Student: Here is the target, a PilZ domain-containing protein from Pseudomonadota: MPAAKVASYVRRQPRWECDVEVVVEDDCGRELMGRVANMSDGGFMAECEEKVRLGSIVEVRVPGRGRLRAEVRWVLGWRFGAMILSETPEG
And here is the starting binder, a nanobody: QVQLQESGGGLVQPGGSLRLSCAASGSTVSTAFVGWYRQAPGKQREPVAISLTPTETDYAEPVKGRFTISRDNAQNKVYLQMNSLKPEDTAVYYCWLLQGWRDPDSWGQGTQVTVSS

Backbone model:
């Protein structure tokens, strides 16, 4: 496992930056470029090239890790926070 | 039970200022995500300002530089200072609180802000 990819994950407490480029699949099935900036055991903050819908379920594909299903709990501009519902590892 | 009560709305002329206040009970403002949303007639409720931590905030683009969200942790209150108000800011403003990712959202009943000459 490349150390750079492992070092990109953001851990809960403290909520520190960890830039990870991701693919966000929104509730309409669009695949959008995004970036996870802060992640904890229960949720994460991210940016996305299009606005995601408050309350929607998104799927976030994290390179080298898998897919996160998450419910959008807040949206402001191109940023959003989401509660992690489940994770499906890839590999 | 979390309860949020907004106050401070009213009628104001364009260019004026208002300060909205939100008193919270049943939760701790200092450790929560807090924010303000608004809903204009015929439109969907939209976020205006969110405070993620006491020092980390973000704003909807139309209000950046004009609105400021803040907290009073000792009194368990959230504020929205609204300056340089425009007619398009006319809406019902709602206080919002999310204690933790897995907790339900909490909302106030709303306070009307009307910007009109």
């Amino acid at each position: 496992m490349p150390a750079a990819k492992v070092a990109s994950y953001v851990r809960r407490q403290p909520r520190w930056e960890c830039d990870v480029e991701v693919v966000v699949e929104d509730d309409c099935g669009r695949e959008l470029m995004g970036r996870v900036a802060n992640m904890s055991d229960g949720g994460f903050m991210a940016e996305c090239e299009e606005k995601v819908r408050l309350g929607s379920i998104v799927e976030v594909r994290v390179p080298g890790r898998g897919r996160l299903r998450a419910e959008v709990r807040w949206v402001l501009g191109w940023r959003f926070g989401a509660m992690i519902l489940s994770e499906t590892p890839e590999g | 039970q979390v309860q949020l009560q907004e106050s401070g709305g009213g009628l104001v002329q364009p260019g004026g200022s208002l300060r909205l206040s939100c008193a919270a009970s049943g939760s701790t403002v200092s450790t929560a995500f807090v924010g303000w949303y608004r809903q204009a007639p015929g439109k969907q409720r939209e976020p205006v300002a969110i405070s993620l931590t006491p020092t980390e905030t973000d704003y909807a683009e139309p209000v950046k530089g004009r609105f400021t969200i803040s907290r009073d942790n000792a009194q368990n209150k959230v504020y929205l200072q609204m300056n340089s108000l425009k007619p398009e800011d006319t809406a019902v403003y709602y206080c919002w609180l999310l204690q933790g990712w897995r907790d339900p959202d909490s909302w106030g009943q709303g306070t009307q802000v009307t910007v009109s000459s």
How does it sit on the target?

Tutor: Every structure and binding effect we discuss is computed rather than measured. Numbering runs sequentially along each chain, not by an antibody scheme.

The binder's Pro47, Ile50, Leu52 and Trp96 cover a hydrophobic patch formed by target strand residues Met45, Trp74 and Leu76. In the binder's CDR2 loop, Glu56 and Asp58 form salt bridges with target Arg79. In CDR3, Trp101 lies against target Gly42, Gly43, Phe44, Arg73, Gly81, Ala82 and Met83, while the binder's Leu98, Asp103 and Asp105 also engage that Arg73.

Student: Assume Phe33 to Met and Asp105 to Trp are introduced into the binder. Is binding predicted to drop?

Tutor: Yes, it is predicted to drop. Binder position 105 trades its salt bridge with target Arg73 for packing against Arg73 and Trp74, while position 33, in CDR1, remains marginal. The packing may not repay the lost charge pair, though neither substitution is isolated.

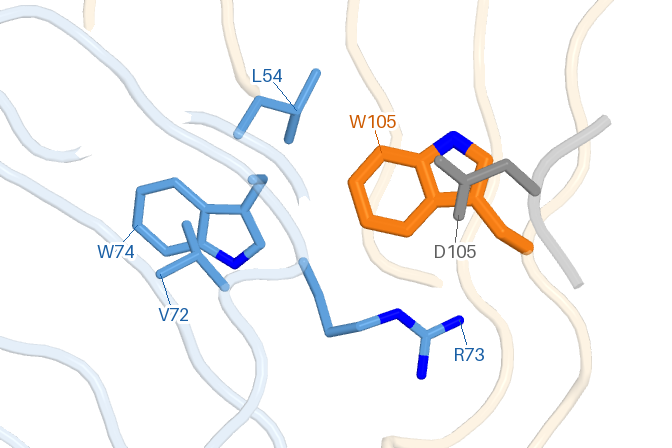
Asp105 to Trp near target Arg73 and Trp74, with the old side chain gray, the new one orange and target residues blue. The close-ups each come from a single predicted structure, whose polar contacts are dashed; the text counts only contacts that most of the models share.

Student: How do Phe33 to Met and Leu98 to Tyr alter the interaction?

Tutor: It is predicted to be greatly diminished. Binder Leu98 originally rests against target Arg73, and binder Phe33 grazes target Trp74. The mutant has no reliable placement, so crowding by the larger tyrosine is only a guess.

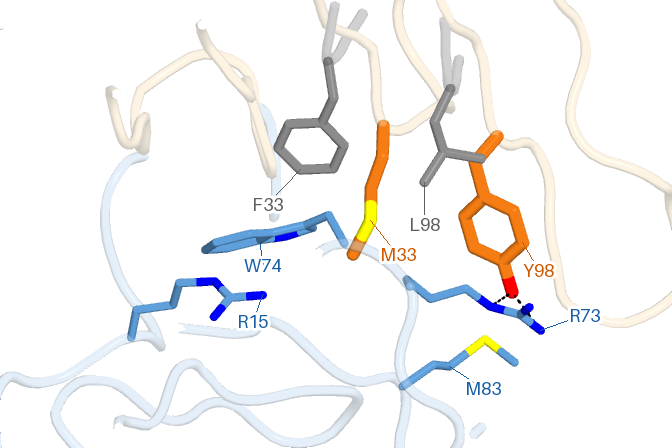
Leu98 to Tyr and Phe33 to Met, with target Arg15, Arg73 and Trp74.

Student: What is predicted for binding with Asp58 to Thr and Leu98 to Phe?

Tutor: Decline, and a large one. Threonine cannot reproduce binder Asp58's salt bridge to target Arg79, and phenylalanine needs more room than leucine beside target Arg73. Either might matter, but the new arrangement is uncertain.

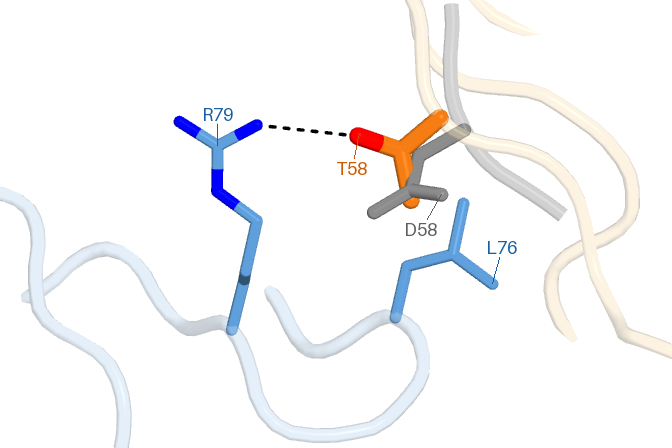
Asp58 to Thr beside target Leu76 and Arg79.

Student: If we are choosing designs to keep, should Leu52 to Tyr with Trp96 to Gln bind worse than the running best?

Tutor: Yes, far worse, by prediction. Both original residues pack against target Trp74, and binder Leu52 also meets target Met45. Enlarging one and making the other polar plausibly spoils that hydrophobic fit, although no trustworthy pose shows how.

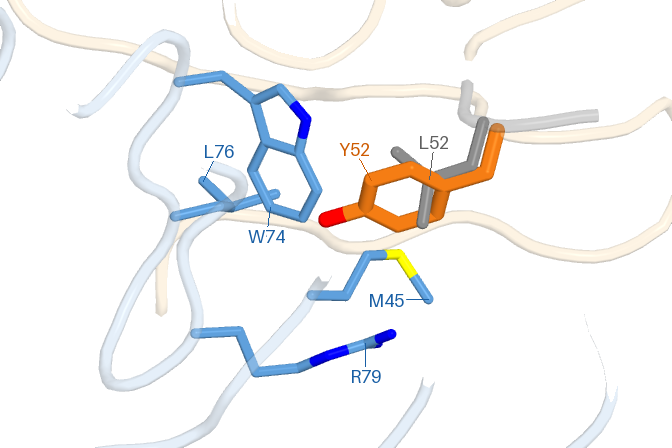
Leu52 to Tyr, laid onto the earlier design's pose, with target Met45 and Trp74.

Student: Is weaker binding predicted for Leu52 to Val with Gln99 to Glu?

Tutor: No, comparable binding is predicted. The smaller valine keeps leucine's contacts with target Met45 and Trp74. Binder position 99, in CDR3, goes from having no steady partner to merely brushing target Arg12. The starting design remains the running best.

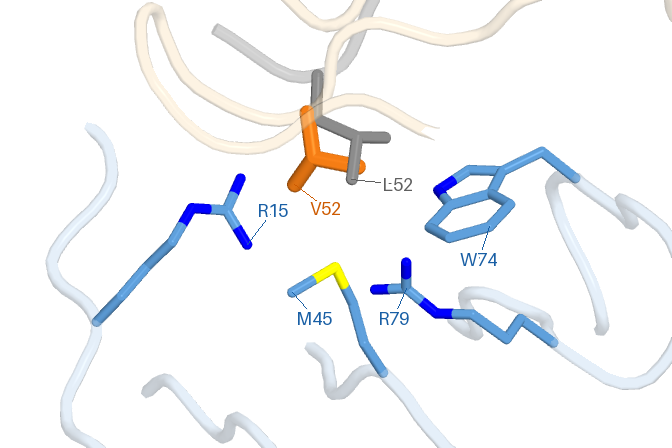
Leu52 to Val beside target Met45 and Trp74.

Student: Assume Leu98 to Glu and Asp105 to Gln are introduced. Is binding predicted to fall?

Tutor: Yes, it is predicted to fall sharply. Target Arg73 originally has a packing partner at binder position 98 and a salt bridge to position 105. Moving the negative charge to 98 apparently cannot replace that pairing, but the mutant's contacts are unresolved.

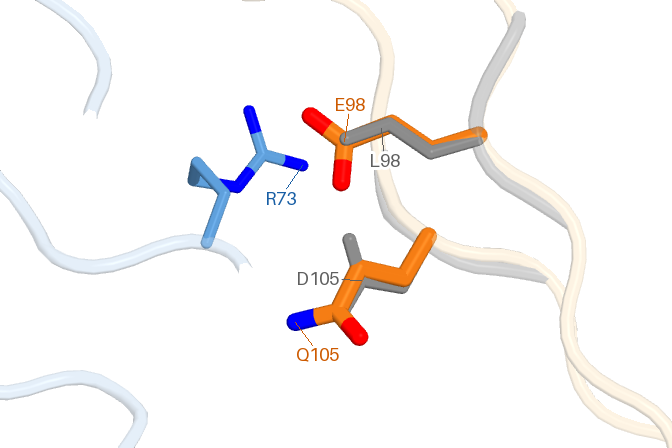
Asp105 to Gln and Leu98 to Glu, overlaid on the earlier design's pose, with target Arg73.

Student: What do Phe33 to Ser and Leu52 to Ile do to the interaction?

Tutor: The predicted interaction is much weaker, with no dependable pose. The old contacts do not explain this: binder Phe33 only skims target Trp74, and isoleucine preserves the hydrophobic character facing target Met45 and Trp74.

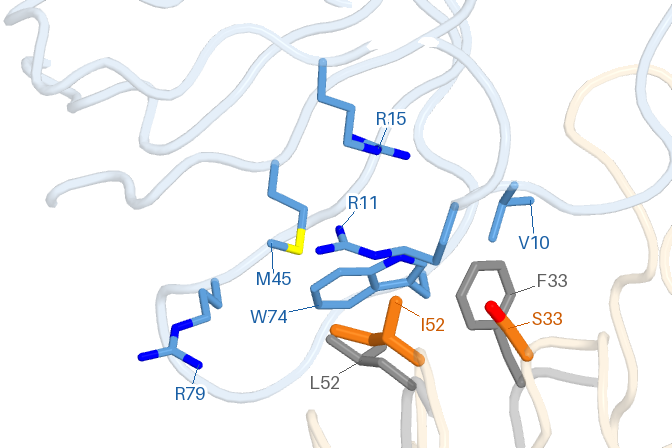
Leu52 to Ile and Phe33 to Ser, with target Arg15, Met45 and Trp74.

Student: Give me a verdict on the binding consequence of Phe33 to Tyr with Tyr59 to Trp.

Tutor: Decline, predicted to be steep. The original side chains only lightly touch target Trp74 and Leu76, respectively. Both grow larger, but the mutant cannot be placed with confidence, leaving the cause open.

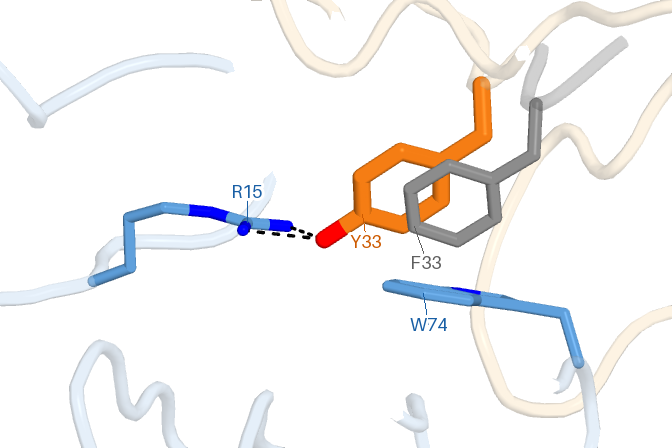
Phe33 to Tyr near target Arg15 and Trp74.

Student: Should the mutant carrying Asp58 to Met and Trp101 to Leu bind worse than the running best?

Tutor: Yes, it is expected to bind far worse. Binder Trp101 covers a broad surface around target Gly43 and Gly81 that leucine probably cannot fill, and methionine cannot form a salt bridge with target Arg79. Without a settled pose, both explanations remain inferences.

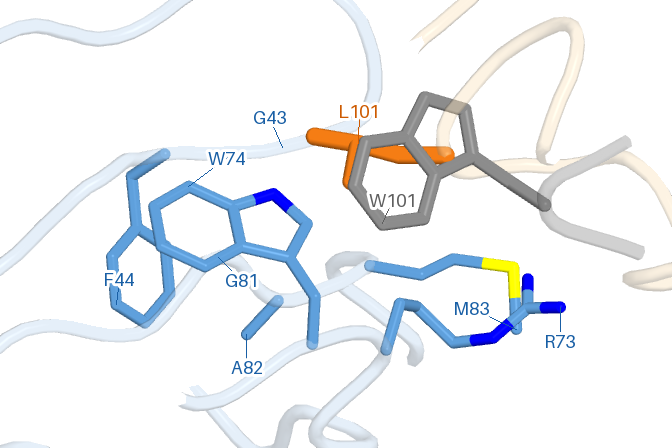
Trp101 to Leu among target Gly43, Phe44, Gly81 and Met83.

Student: Would poorer binding be expected with Tyr59 to Trp and Arg102 to Tyr?

Tutor: Yes, weaker binding is predicted. Binder Tyr102 retains arginine's packing on target Met83 and its hydrogen bond to the target Ile84 backbone, and also reaches target Gly42. Binder position 59 still just grazes target Leu76. These contacts do not account for the decline.

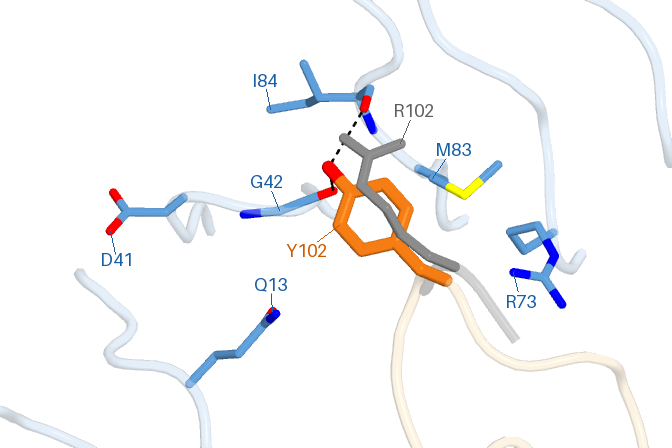
Arg102 to Tyr beside target Gly42, Met83 and Ile84.

Student: Suppose Asp58 to Phe and Tyr59 to Met are introduced. Is binding predicted to drop?

Tutor: No, it is predicted to rise, and this mutant becomes the running best. Binder position 58 gives up its salt bridge and now packs against target Met45, Leu76 and Arg79, while binder Leu52 loses contact with that methionine. An aromatic ring can lie against both hydrophobic residues and arginine's long side chain, which may explain the gain. Binder Met59 remains peripheral, but its contribution cannot be separated.

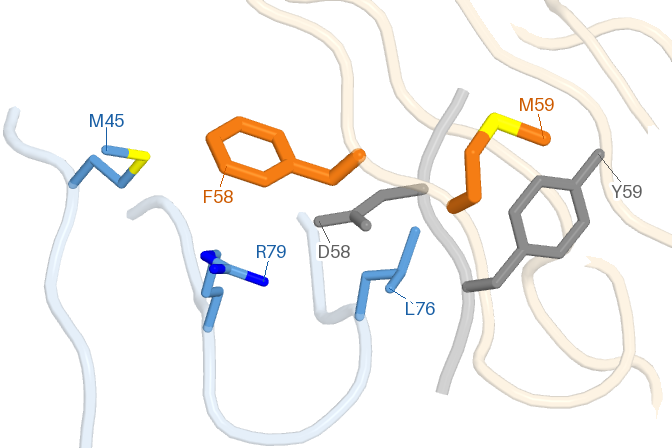
Asp58 to Phe and Tyr59 to Met, with target Met45, Leu76 and Arg79.

Student: On that background, how do Phe33 to Thr and Trp101 to Tyr alter the interaction?

Tutor: It is predicted to be enhanced, and both substitutions carry forward. Binder position 33 exchanges packing on target Trp74 for a hydrogen bond to target Arg15. Binder Tyr101 keeps most of tryptophan's packing and adds hydrogen bonds to target Trp74 and the target Phe44 backbone.

Elsewhere, binder Leu52 regains target Met45 and binder Phe58 reaches target Trp74. Together, these gains seem to outweigh the loss of binder Asp105's salt bridge.

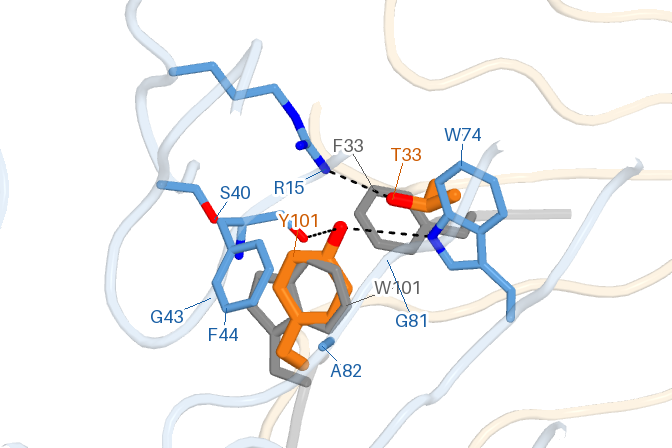
Trp101 to Tyr and Phe33 to Thr, with target Arg15, Phe44 and Trp74.

Student: What change in binding is predicted for Gly100 to Asp with Tyr101 to Trp?

Tutor: None, or nearly so, and the running best stays. Binder Trp101 loses tyrosine's hydrogen bonds to target Phe44 and Trp74 but gains one to target Ser40 and packs against Gly42, perhaps in compensation. Binder position 100 hardly touches target Arg73 either way.

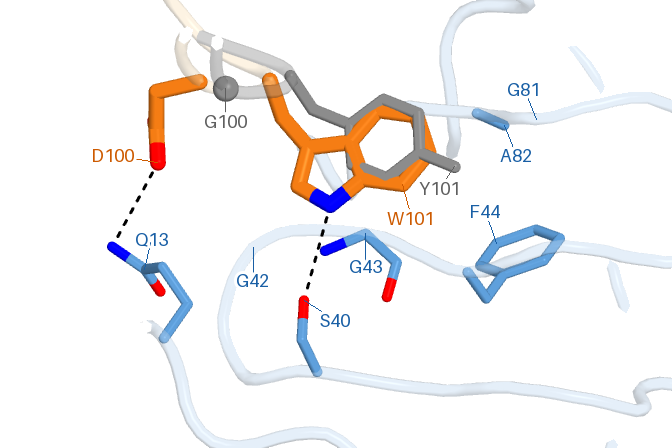
Tyr101 to Trp and Gly100 to Asp, with target Ser40, Gly42 and Phe44.

Student: Should Thr28 to Asp with Phe58 to Trp bind worse than the running best?

Tutor: Yes, much worse, according to the prediction. Binder Thr28, in CDR1, has no steady target contact, whereas Phe58 sits against target Met45, Trp74 and Arg79. Tryptophan may be too bulky there, but the pose is uncertain and the added charge could also matter.

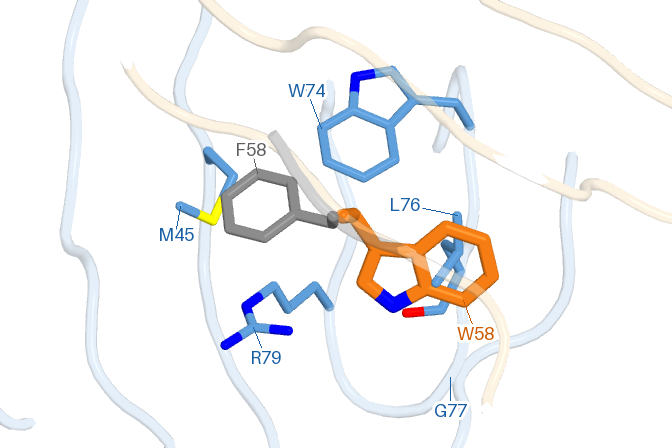
Phe58 to Trp, laid onto the earlier design's pose, with target Met45, Trp74 and Arg79.

Student: Would one expect Ser30 to Val with Tyr101 to Phe to bind less well?

Tutor: Yes, far weaker binding is predicted. Binder Phe101 keeps much of the packing but, lacking the hydroxyl, loses the hydrogen bonds to target Phe44 and Trp74. Binder position 30 loses only a faint contact with target Arg12. That points toward the hydroxyl without isolating it.

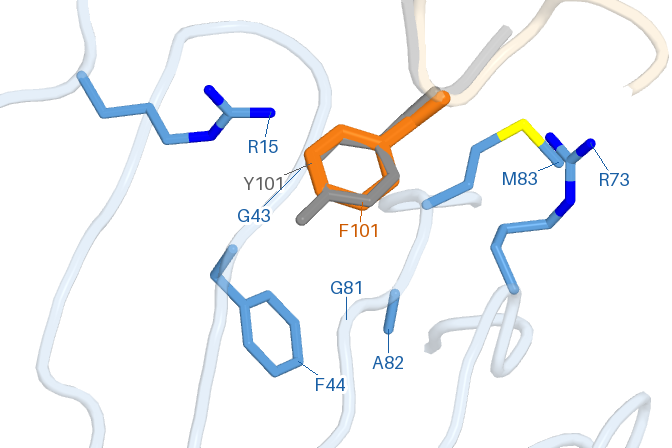
Tyr101 to Phe among target Gly43, Phe44, Arg73 and Gly81.

Student: Assume Leu52 to Val and Glu56 to Gln are introduced. Is binding predicted to weaken?

Tutor: No, it is predicted to strengthen, and both substitutions are kept. By this stage binder Glu56 lies near target Glu17, a like charge. Neutral glutamine packs against that glutamate, keeps a hydrogen bond to target Asn38 and adds one to the target Ala37 backbone. Binder Thr55 gains a hydrogen bond to Glu17 too.

Binder position 52 shifts from target Arg15 and Met45 to Asn38, Met45 and Trp74. Since the earlier valine mutant comes out level, relief of charge repulsion seems the likelier cause, though the backgrounds differ.

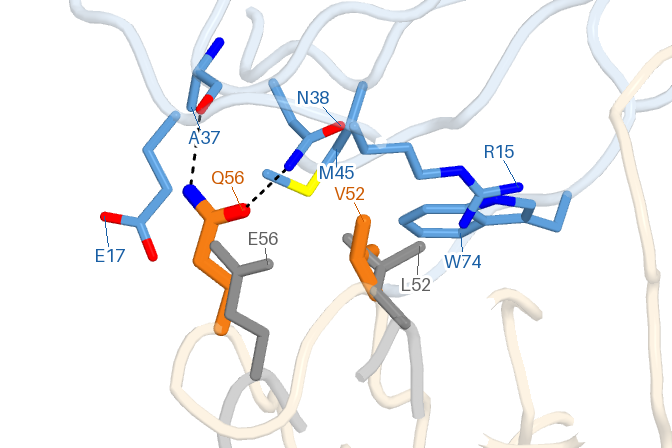
Leu52 to Val and Glu56 to Gln, with target Glu17, Ala37, Asn38 and Met45.

Student: How do Thr33 to Glu and Tyr101 to Trp change the interaction?

Tutor: It is predicted to be greatly diminished. Binder Glu33 turns the hydrogen bond with target Arg15 into a salt bridge, and binder Trp101 again swaps tyrosine's side-chain hydrogen bonds for one to target Ser40. These contacts look reasonable and do not explain the loss. Tryptophan is tolerated in earlier designs, so suspicion falls on glutamate or the combination.

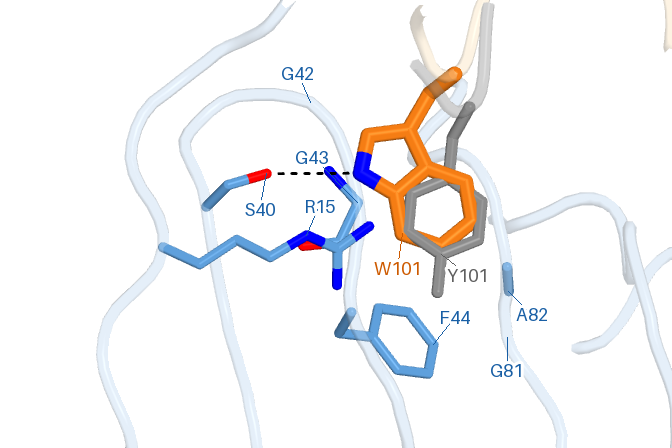
Tyr101 to Trp near target Arg15, Ser40 and Phe44.

Student: What verdict describes predicted binding after Thr33 to Tyr and Tyr101 to Glu?

Tutor: Decline. Binder Tyr33 keeps the hydrogen bond to target Arg15 and the packing on Trp74. Binder Glu101 gains a salt bridge to that arginine and a hydrogen bond to target Ser40, but loses tyrosine's side-chain hydrogen bonds and its packing on target Phe44, Arg73 and Gly81. The new polar contacts may only partly replace the ring.

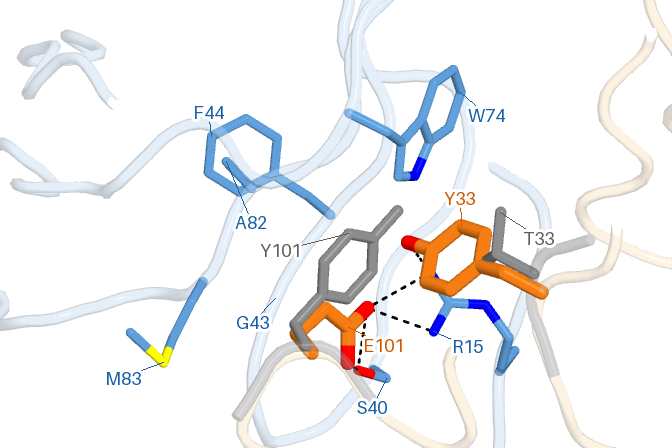
Tyr101 to Glu and Thr33 to Tyr, with target Arg15, Ser40 and Trp74.

Student: Should Leu98 to Val with Tyr101 to Phe bind worse than the running best?

Tutor: Yes, it is predicted to bind far worse. Binder position 98 trades packing on target Arg73 for a backbone hydrogen bond to target Arg15. Binder Phe101 lacks the hydroxyl's bonds and no longer packs against target Arg73, Ala82 or Met83, while binder Thr33 loses target Trp74. Either substitution could contribute.

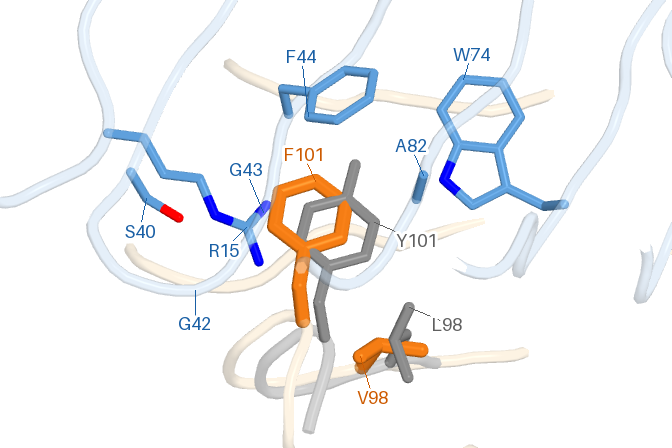
Tyr101 to Phe and Leu98 to Val, with target Arg15, Phe44 and Trp74.

Student: Which design is best overall?

Tutor: The one combining Phe33 to Thr, Leu52 to Val, Glu56 to Gln, Asp58 to Phe, Tyr59 to Met and Trp101 to Tyr. It is predicted to bind far better than the start, with a confidently modelled interface. Its sequence is: QVQLQESGGGLVQPGGSLRLSCAASGSTVSTATVGWYRQAPGKQREPVAISVTPTQTFMAEPVKGRFTISRDNAQNKVYLQMNSLKPEDTAVYYCWLLQGYRDPDSWGQGTQVTVSS

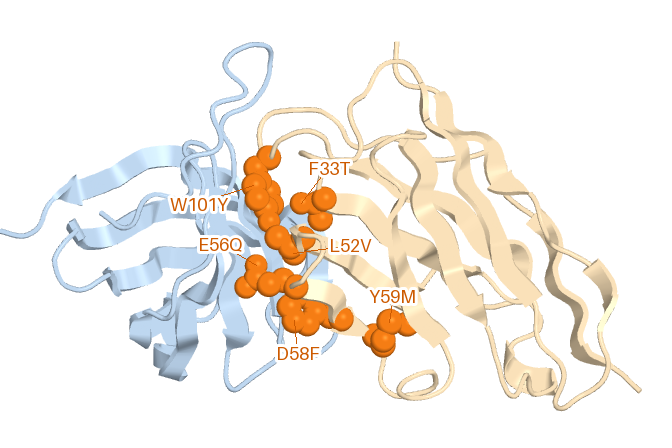
The whole final complex, with the target pale blue, the binder pale orange and side chains that differ from the start as orange spheres.

Student: So what does this target want from a binder?

Tutor: The predictions favor hydrophobic cover over target Met45, Trp74 and Leu76, supplied by binder Pro47, Ile50, Val52, Phe58 and Trp96. Around it they favor neutral hydrogen-bonding side chains: binder Thr33 facing target Arg15, and binder Thr55 and Gln56 near target Glu17.

At binder position 101 they favor an aromatic side chain that can also donate a hydrogen bond: tyrosine, or in some backgrounds tryptophan. Nearby, binder Leu98 and Asp103 hold target Arg73, and binder Arg102 engages target Met83 and Ile84.

They argue against phenylalanine, leucine or glutamate at binder position 101, tryptophan at 58, and replacing Leu98, although each warning comes from paired substitutions. Nor do they reward salt bridges for their own sake: despite the target's many arginines, the best predicted interface rests on packing and hydrogen bonds.